# Side-chain recognition between a nanobody and endonuclease YncB

The target was YncB, a thermonuclease-family endonuclease from Pseudomonadota, possibly represented here by a single domain: MSGLILQLVFVTSVAAAPSISGAPQVSDGDTLRFGPVVVRLHGIDAPESGQSCASAGGGSWPCGLAATRRLEALIAGNTVTCEVLARDRYGRVVARCAAGGEDLGAAMVSDGLAWAYIAYSDAYLPQQTLAQAAGRGIWAAPSQPAWEFRAARWMAADQDTPLEGCPIKGNISKSGERIYHLPWSPAYARTVIREDQGERWFCDEAEARAAGWRPARGK

The starting binder was a nanobody of 123 residues: QVQLQESGGGLVQAGGSLRLSCTTSGLTLSDYVLSWFRQAPGEEREFVGAILGSTGLTDYADSVKGRFTISRDNAKNTFYLQMNSLKTEDTAVYYCAAMDVKSSSLSRRDGYWGQGTQVTVSS

Co-folded model of the target and the binder:
């Protein structure tokens, strides 16, 4: 066995990144759906659909809805092209997407309607720095970041579950659909779990998906 | 010891152009967000635009987008506001500012500010 064969085994070729193209639906300010394929925008975190942010004048504004509406406006009338970068541990596609030649992640962060999610990438930190300096959108006043909002909703929901650490609700609809709800999902509070009917609690999304539950669509 | 000084303000006819300069000392432009703000009489100070000193990335208020351009010359420690297609509502005192990108808040209170220059756009 020659050392040259071992060196060739360690050399990776660079191939064109996989892409998805089409006219997706917007689920929220950082998530697109191309039919059954869920795409998360790389490197950003938008307010959850039910999240409100602080206003400069002391009130609040529905920043989650605003982020969703802005992403809808950015893609309206355009083909959206996404370069697939990864799949997350839940099987969701993570991608950099563009419409009309404009990077959607960059636009959302520049508009102050998403945070640059630096735990995963610093690609949009320049856009965030400018949005902060401008006091735009979520930066007009101190606001709870989406990950803190989710953490607070998780902790609150976990106090009311039969099993610690497992607040995800997995219901079965009348049509037999297996649907899971995260603590920050719109239907979470009104969903009641009947374990005797096959409904369940889950400890994370991967567990729910592996068991055949799909996420609620945010309606 | 950090100082910012605006220049280039004045009187201009609507539809005209004007170029403001902000000369800085005591800072390295690439470490800062370099911004322009304006304040009309009786109004709060409003954001006009900014350039990230490190990358040259720019951002603008909707009211000036397409008409105003920010640039910088790191070697001269100066950044600029080119104002085209001026309107009477652009009349204001214009301020330059520099905000350290390492600041945790990037707040206007923590930035360095010039003294302001008057721009008057006549109809």

Residues are numbered sequentially along each chain, not by an antibody scheme. All structures and outcomes below came from structure prediction rather than measurement, and real binding may differ.

The site was a helical stretch of the target, from P126 to A134, together with R136 in the following loop. The nanobody met it with its three CDR loops and the framework residues F47 and Y60. Most contacts were close packing, supplemented by a salt bridge and a backbone hydrogen bond to the target's R136. Every replacement below was made in the binder and judged against the working design, the best one up to that point.

## 1. L106→V and S107→Y

In CDR3, L106 lay against the target's T129 and Q132, while S107 had no steady partner. The design ranked higher and became the working design.

The pose shifted. V106 now met the target's W115, W139 and W147, and Y107 rested on P145 and E148, hydrogen bonding to the latter. The loop had apparently found a broad nonpolar surface with a polar edge, though this design could not divide the credit between the two replacements.

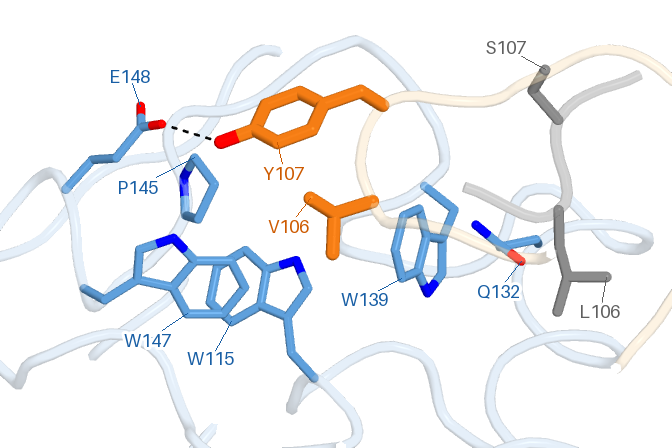
L106→V and S107→Y near the target's W139, P145, W147 and E148, with the old binder laid onto the new pose, old side chains gray, new ones orange and target residues blue. Only one of the repeated predictions is pictured each time, with dashes for its possible hydrogen bonds; only those that persist from model to model count as bonds in the text.

## 2. V33→H and M99→N

V33 in CDR1 touched the target's T129 and L130, and M99 in CDR3 touched T129 and Q132. The predicted effect was strongly negative, and the binder could not be placed with confidence. Both replacements brought polar groups to positions that had packed on the helix, where they may have lacked hydrogen-bonding partners.

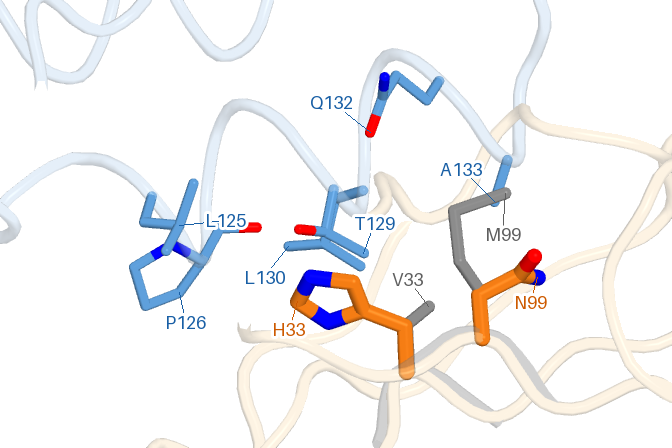
V33→H and M99→N laid onto the earlier pose, near the target's T129, L130 and Q132.

## 3. A50→P, S104→N and Y107→E

A50 in CDR2 grazed the target's L130, S104 in CDR3 hydrogen bonded to Q132, and Y107 engaged P145 and E148. The calculation heavily disfavored the set and gave no dependable pose. Glutamate at 107 would face a like charge on E148, and proline could distort the start of CDR2, so there was more than one plausible cause.

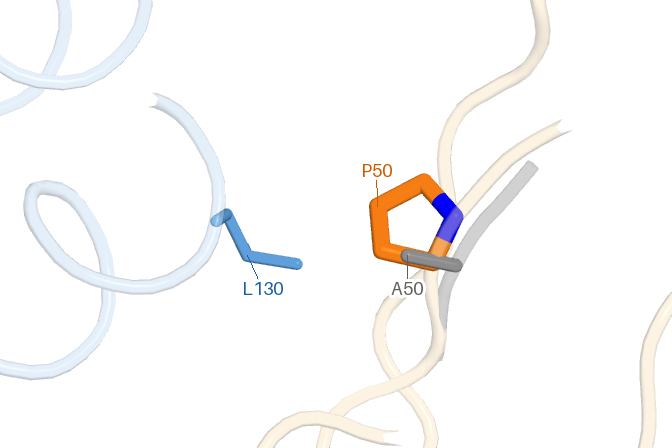
A50→P laid onto the earlier pose, beside the target's L130.

## 4. V33→I and L52→V

V33 sat on the target's T129 and L130, and L52 in CDR2 on P126. One gained a carbon and the other lost one. The design ranked far lower, with an uncertain pose. Since both side chains stayed hydrophobic, shape may have mattered here as well as chemical class.

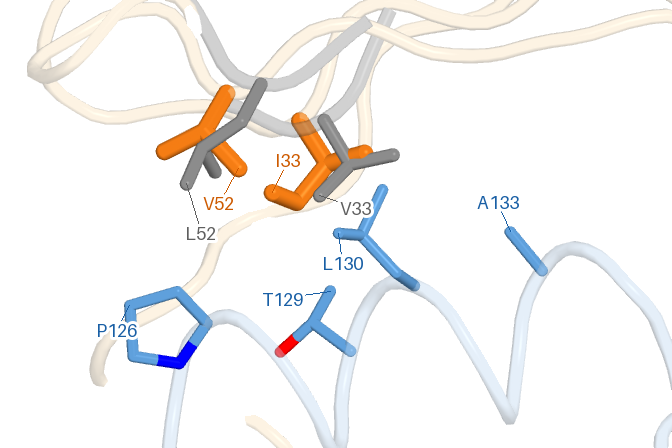
V33→I and L52→V near the target's P126, T129, L130 and A133.

## 5. D59→G

D59 in CDR2 formed the salt bridge with the target's R136. Its replacement alone was predicted to be very harmful, leaving no well-defined complex. The lost charge pair was the likeliest reason, although glycine may also have loosened the backbone.

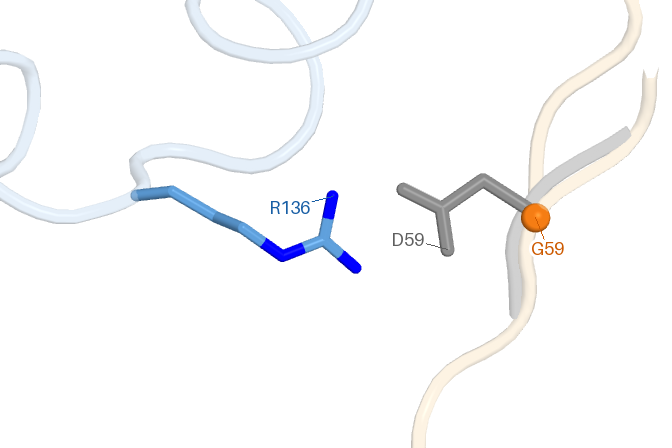
D59→G laid onto the earlier pose, opposite the target's R136.

## 6. V33→F, K102→I and S105→K

V33 packed against the helix. In CDR3, K102 brushed the target's L125, and the backbone of S105 hydrogen bonded to Q132. The combination was computed to be highly unfavorable, and no reliable pose emerged. Phenylalanine or lysine may have crowded a place previously filled by a small residue.

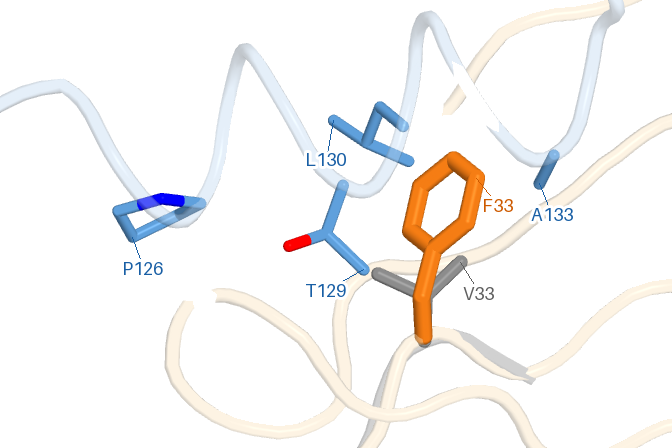
V33→F laid onto the earlier pose, near the target's P126, T129, L130 and A133.

## 7. L52→S, V101→Y and R109→Y

L52 and the CDR3 residue V101 both touched the target's P126, with V101 also reaching L125 and T129. R109, later in CDR3, only skimmed W139. This design ranked much lower and had no convincing placement. Serine offered less nonpolar surface and tyrosine at 101 demanded more room, either of which could have spoiled the fit around P126.

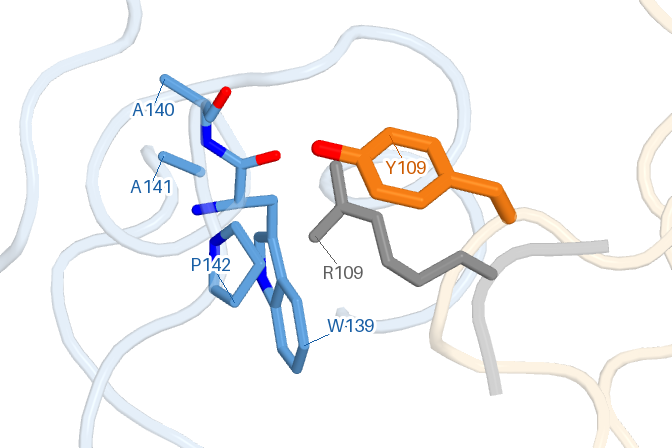
R109→Y laid onto the earlier pose, near the target's W139 and P142.

## 8. V33→L, D59→Q and M99→I

V33 and M99 shared the target's T129, and D59 paired with R136. The predicted effect was sharply negative, with the pose left in doubt. Glutamine can hydrogen bond to arginine but cannot balance its charge. That fitted the result for D59→G, though the two altered helix contacts may have contributed.

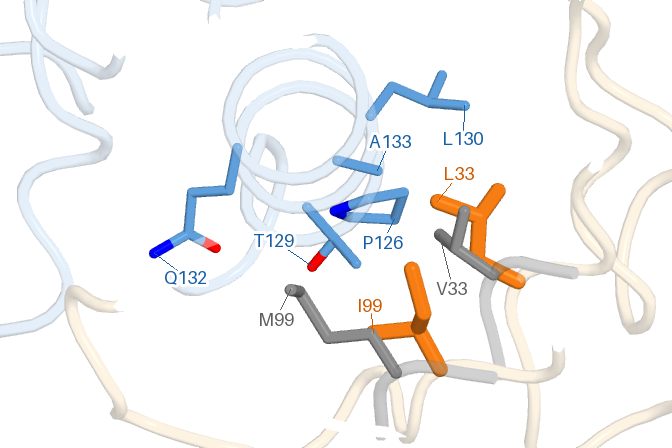
V33→L and M99→I near the target's T129, L130, Q132 and A133.

## 9. V33→M, L57→M and V106→W

V33 and the CDR2 residue L57 both touched the target's L130, while V106 lay against its three tryptophans. The set was strongly disfavored by the calculation, which could not settle on a pose. Tryptophan may have been too large for the space valine had filled, but the methionines were not tested separately.

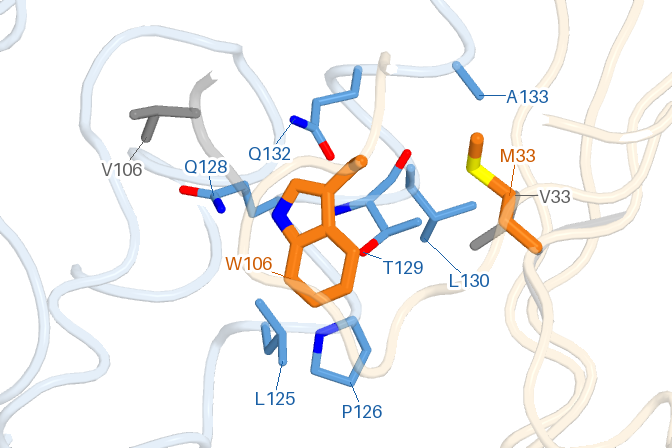
V106→W and V33→M laid onto the earlier pose, with the target's Q128, T129, L130 and Q132.

## 10. L57→H, D59→T and V101→F

L57 contacted the target's L130, D59 its R136, and V101 its L125, P126 and T129. The design ranked far lower and lacked a trustworthy pose. It removed the acid at 59 and put a ring at 101, two features of earlier low-ranking designs.

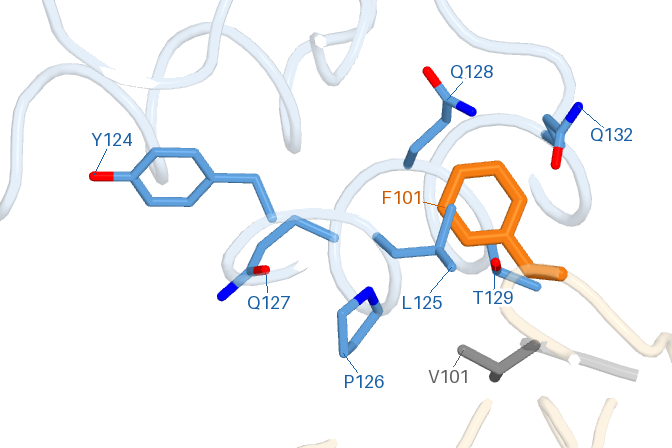
V101→F laid onto the earlier pose, near the target's L125, P126 and T129.

## 11. G111→F

G111, late in CDR3, had no steady contact with the target. The replacement was predicted to be helpful and was carried into the working design.

F111 packed on the target's A133, whose small methyl side chain probably left room for a ring to lie across the helix. Other contacts adjusted: the binder's V33 traded L130 for A133, L57 gained P126 and D59 gained L130, while V101 lost L125 and V106 lost W115.

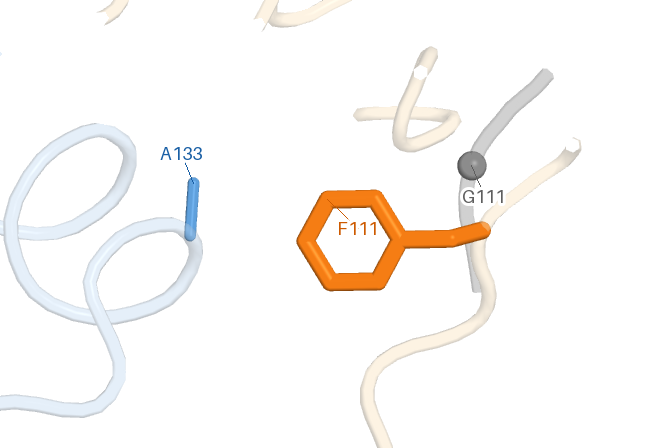
G111→F beside the target's A133.

## 12. V33→H

V33 now rested on the target's T129 and A133. Histidine was computed to be very unfavorable, and the pose became unreliable. Here the position was tested alone. Every substitute tried at 33, polar or not, was larger than valine, which suggested a tight space against the helix.

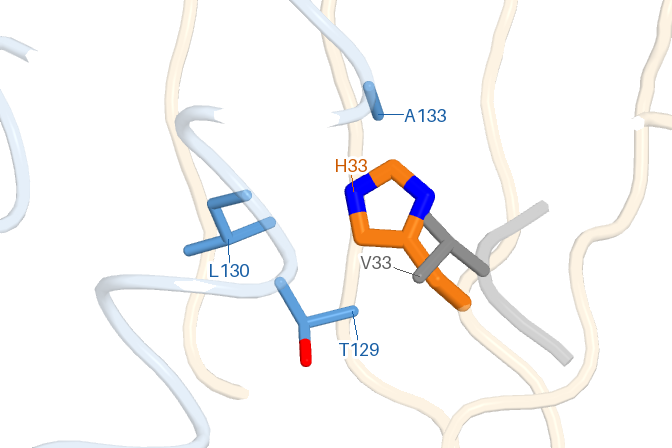
V33→H near the target's T129, L130 and A133.

## 13. L52→V and Y107→S

L52 touched the target's P126. Y107 lay along Q144, P145 and E148, still hydrogen bonded to the glutamate. The pair ranked much lower, with no credible placement. Shortening both side chains presumably weakened two separate parts of the interface.

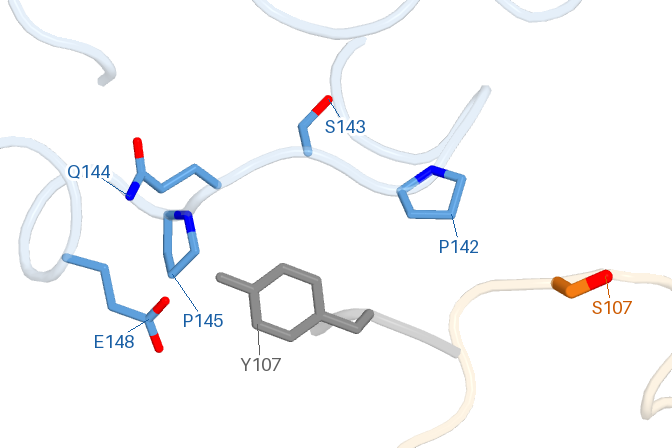
Y107→S laid onto the earlier pose, near the target's Q144, P145 and E148.

## 14. Y107→S

This design changed only the tyrosine that engaged the target's Q144, P145 and E148. The predicted effect was strongly negative.

S107 made just a glancing contact with the target's Q132, and the binder's R108 and R109 lost their hydrogen bonds to that residue. Serine kept a hydroxyl but lacked the ring and its reach. The tyrosine therefore seemed to hold the surrounding loop in place as well as making its own contacts.

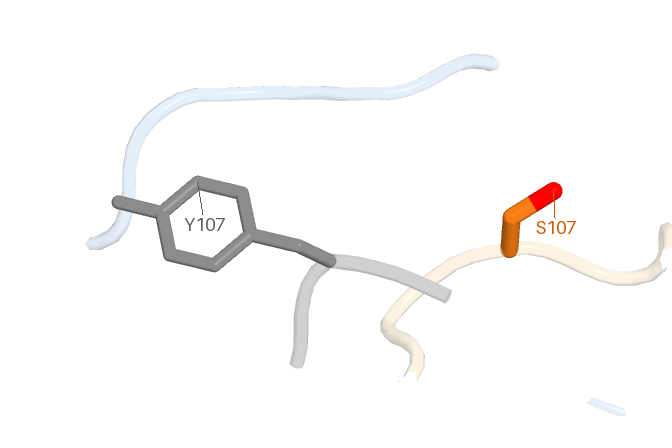
Y107→S with the old binder laid onto the new pose, and no target residue close enough to draw.

## 15. G53→S, Y107→P and R109→N

G53 in CDR2 had no steady partner, and Y107 held the target's P145 and E148 region. R109 packed on Q132 and hydrogen bonded to the backbone of Q132 and A133. The calculation heavily disfavored the design.

Neither S53 nor N109 made a lasting contact, and P107 only brushed the target's Q132 and W139. The binder's M99 and S105 also lost Q132, and V106 lost P145. Losing the tyrosine could have sufficed, although asparagine was probably also too short to stand in for arginine.

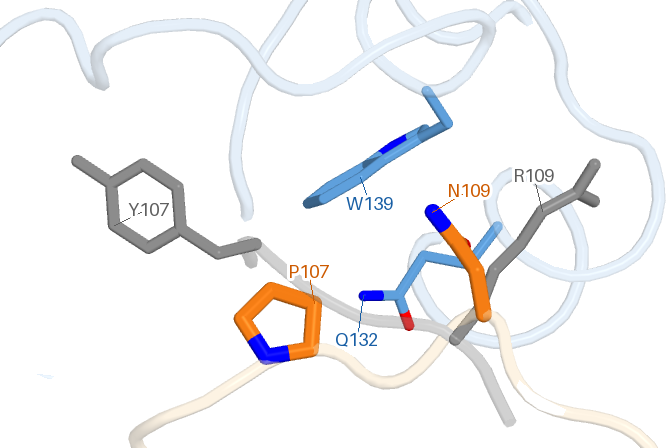
Y107→P and R109→N near the target's Q132 and W139, with the old binder laid onto the new pose.

## 16. L57→V, S105→G and V106→I

L57 touched the target's P126 and L130, S105 bonded to Q132 through its backbone, and V106 met W139, P145 and W147. The set was computed to be favorable and became the working design.

V57 kept only L130, while the binder's L52 gained T129 and L130, and R109 stopped packing on Q132. G105 preserved the hydrogen bond, which needed no side chain. I106 kept the same partners and may have filled the space better, but the contacts did not show which replacement mattered.

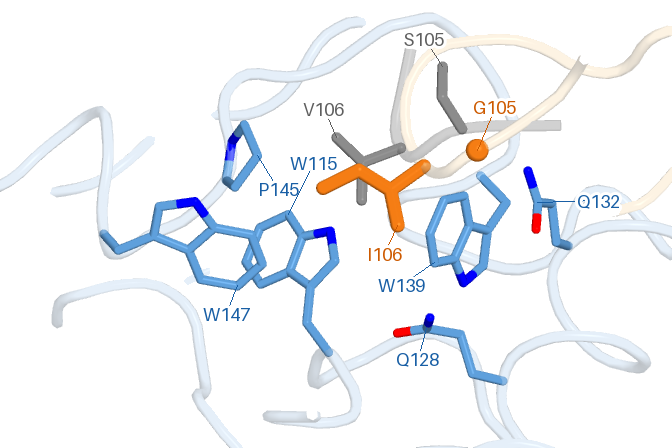
V106→I and S105→G near the target's Q132, W139, P145 and W147.

## 17. D59→E and F111→P

D59 touched the target's L130 and paired with R136, while F111 covered A133. The design ranked far lower.

E59 kept the salt bridge but not the L130 contact, and P111 had no steady partner. Packing along the helix rearranged, and the binder's Y60 lost its backbone hydrogen bond to R136. The longer acid may have displaced that strand, or the missing ring may have been responsible. Preserving the charge pair was not enough.

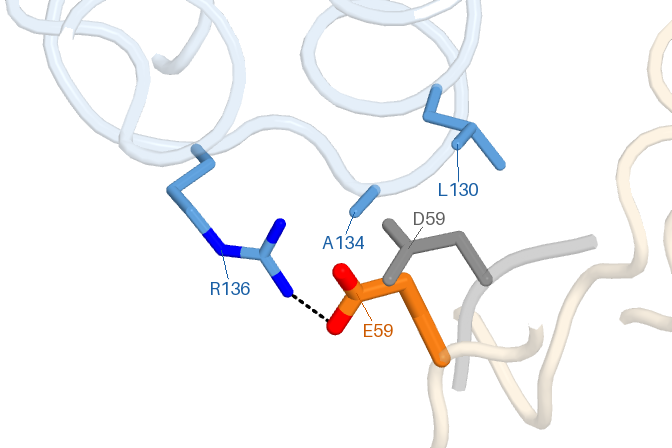
D59→E near the target's L130, A134 and R136.

## What the target favors in a binder

The best design overall was design 16, which ranked far above the start and had a confidently predicted interface. It carried L57→V, S105→G, L106→I, S107→Y and G111→F: QVQLQESGGGLVQAGGSLRLSCTTSGLTLSDYVLSWFRQAPGEEREFVGAILGSTGVTDYADSVKGRFTISRDNAKNTFYLQMNSLKTEDTAVYYCAAMDVKSSGIYRRDFYWGQGTQVTVSS

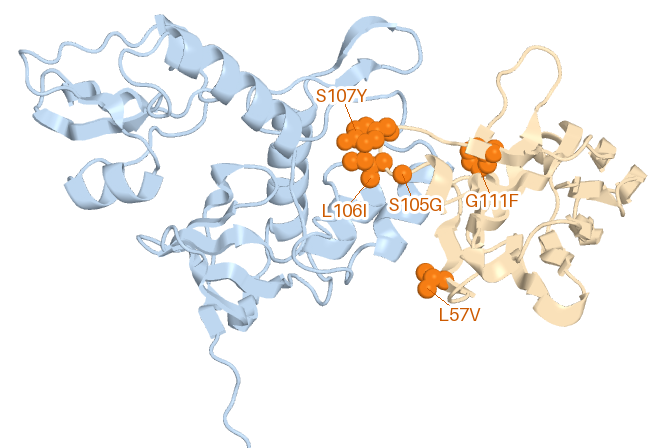
The final complex, with the target pale blue, the binder pale orange and side chains that differ from the start as orange spheres.

The predictions favored nonpolar cover for the target's helix from P126 to A134, supplied by the binder's V33, F47, L52, V57, M99 and F111. Position 33 appeared to need a compact side chain, whereas 111 benefited from a ring over A133.

Two further regions were served by particular chemistry. The target's R136 was best met by aspartate at 59, supported by the backbone of Y60. Its W139, P145 and W147 suited a branched aliphatic residue at 106, next to a tyrosine at 107 that reached E148. Hydrogen bonds from the backbones of G105 and R108 to Q132, and from R109 to the target's backbone, also tied CDR3 to the helix.

The clearest things to avoid, each disfavored on its own, were histidine at 33, glycine at 59 and serine at 107. Other enlargements at 33, shorter residues at 52 and rings at 101 or 106 also ranked poorly, but only alongside other replacements, so those warnings are less certain.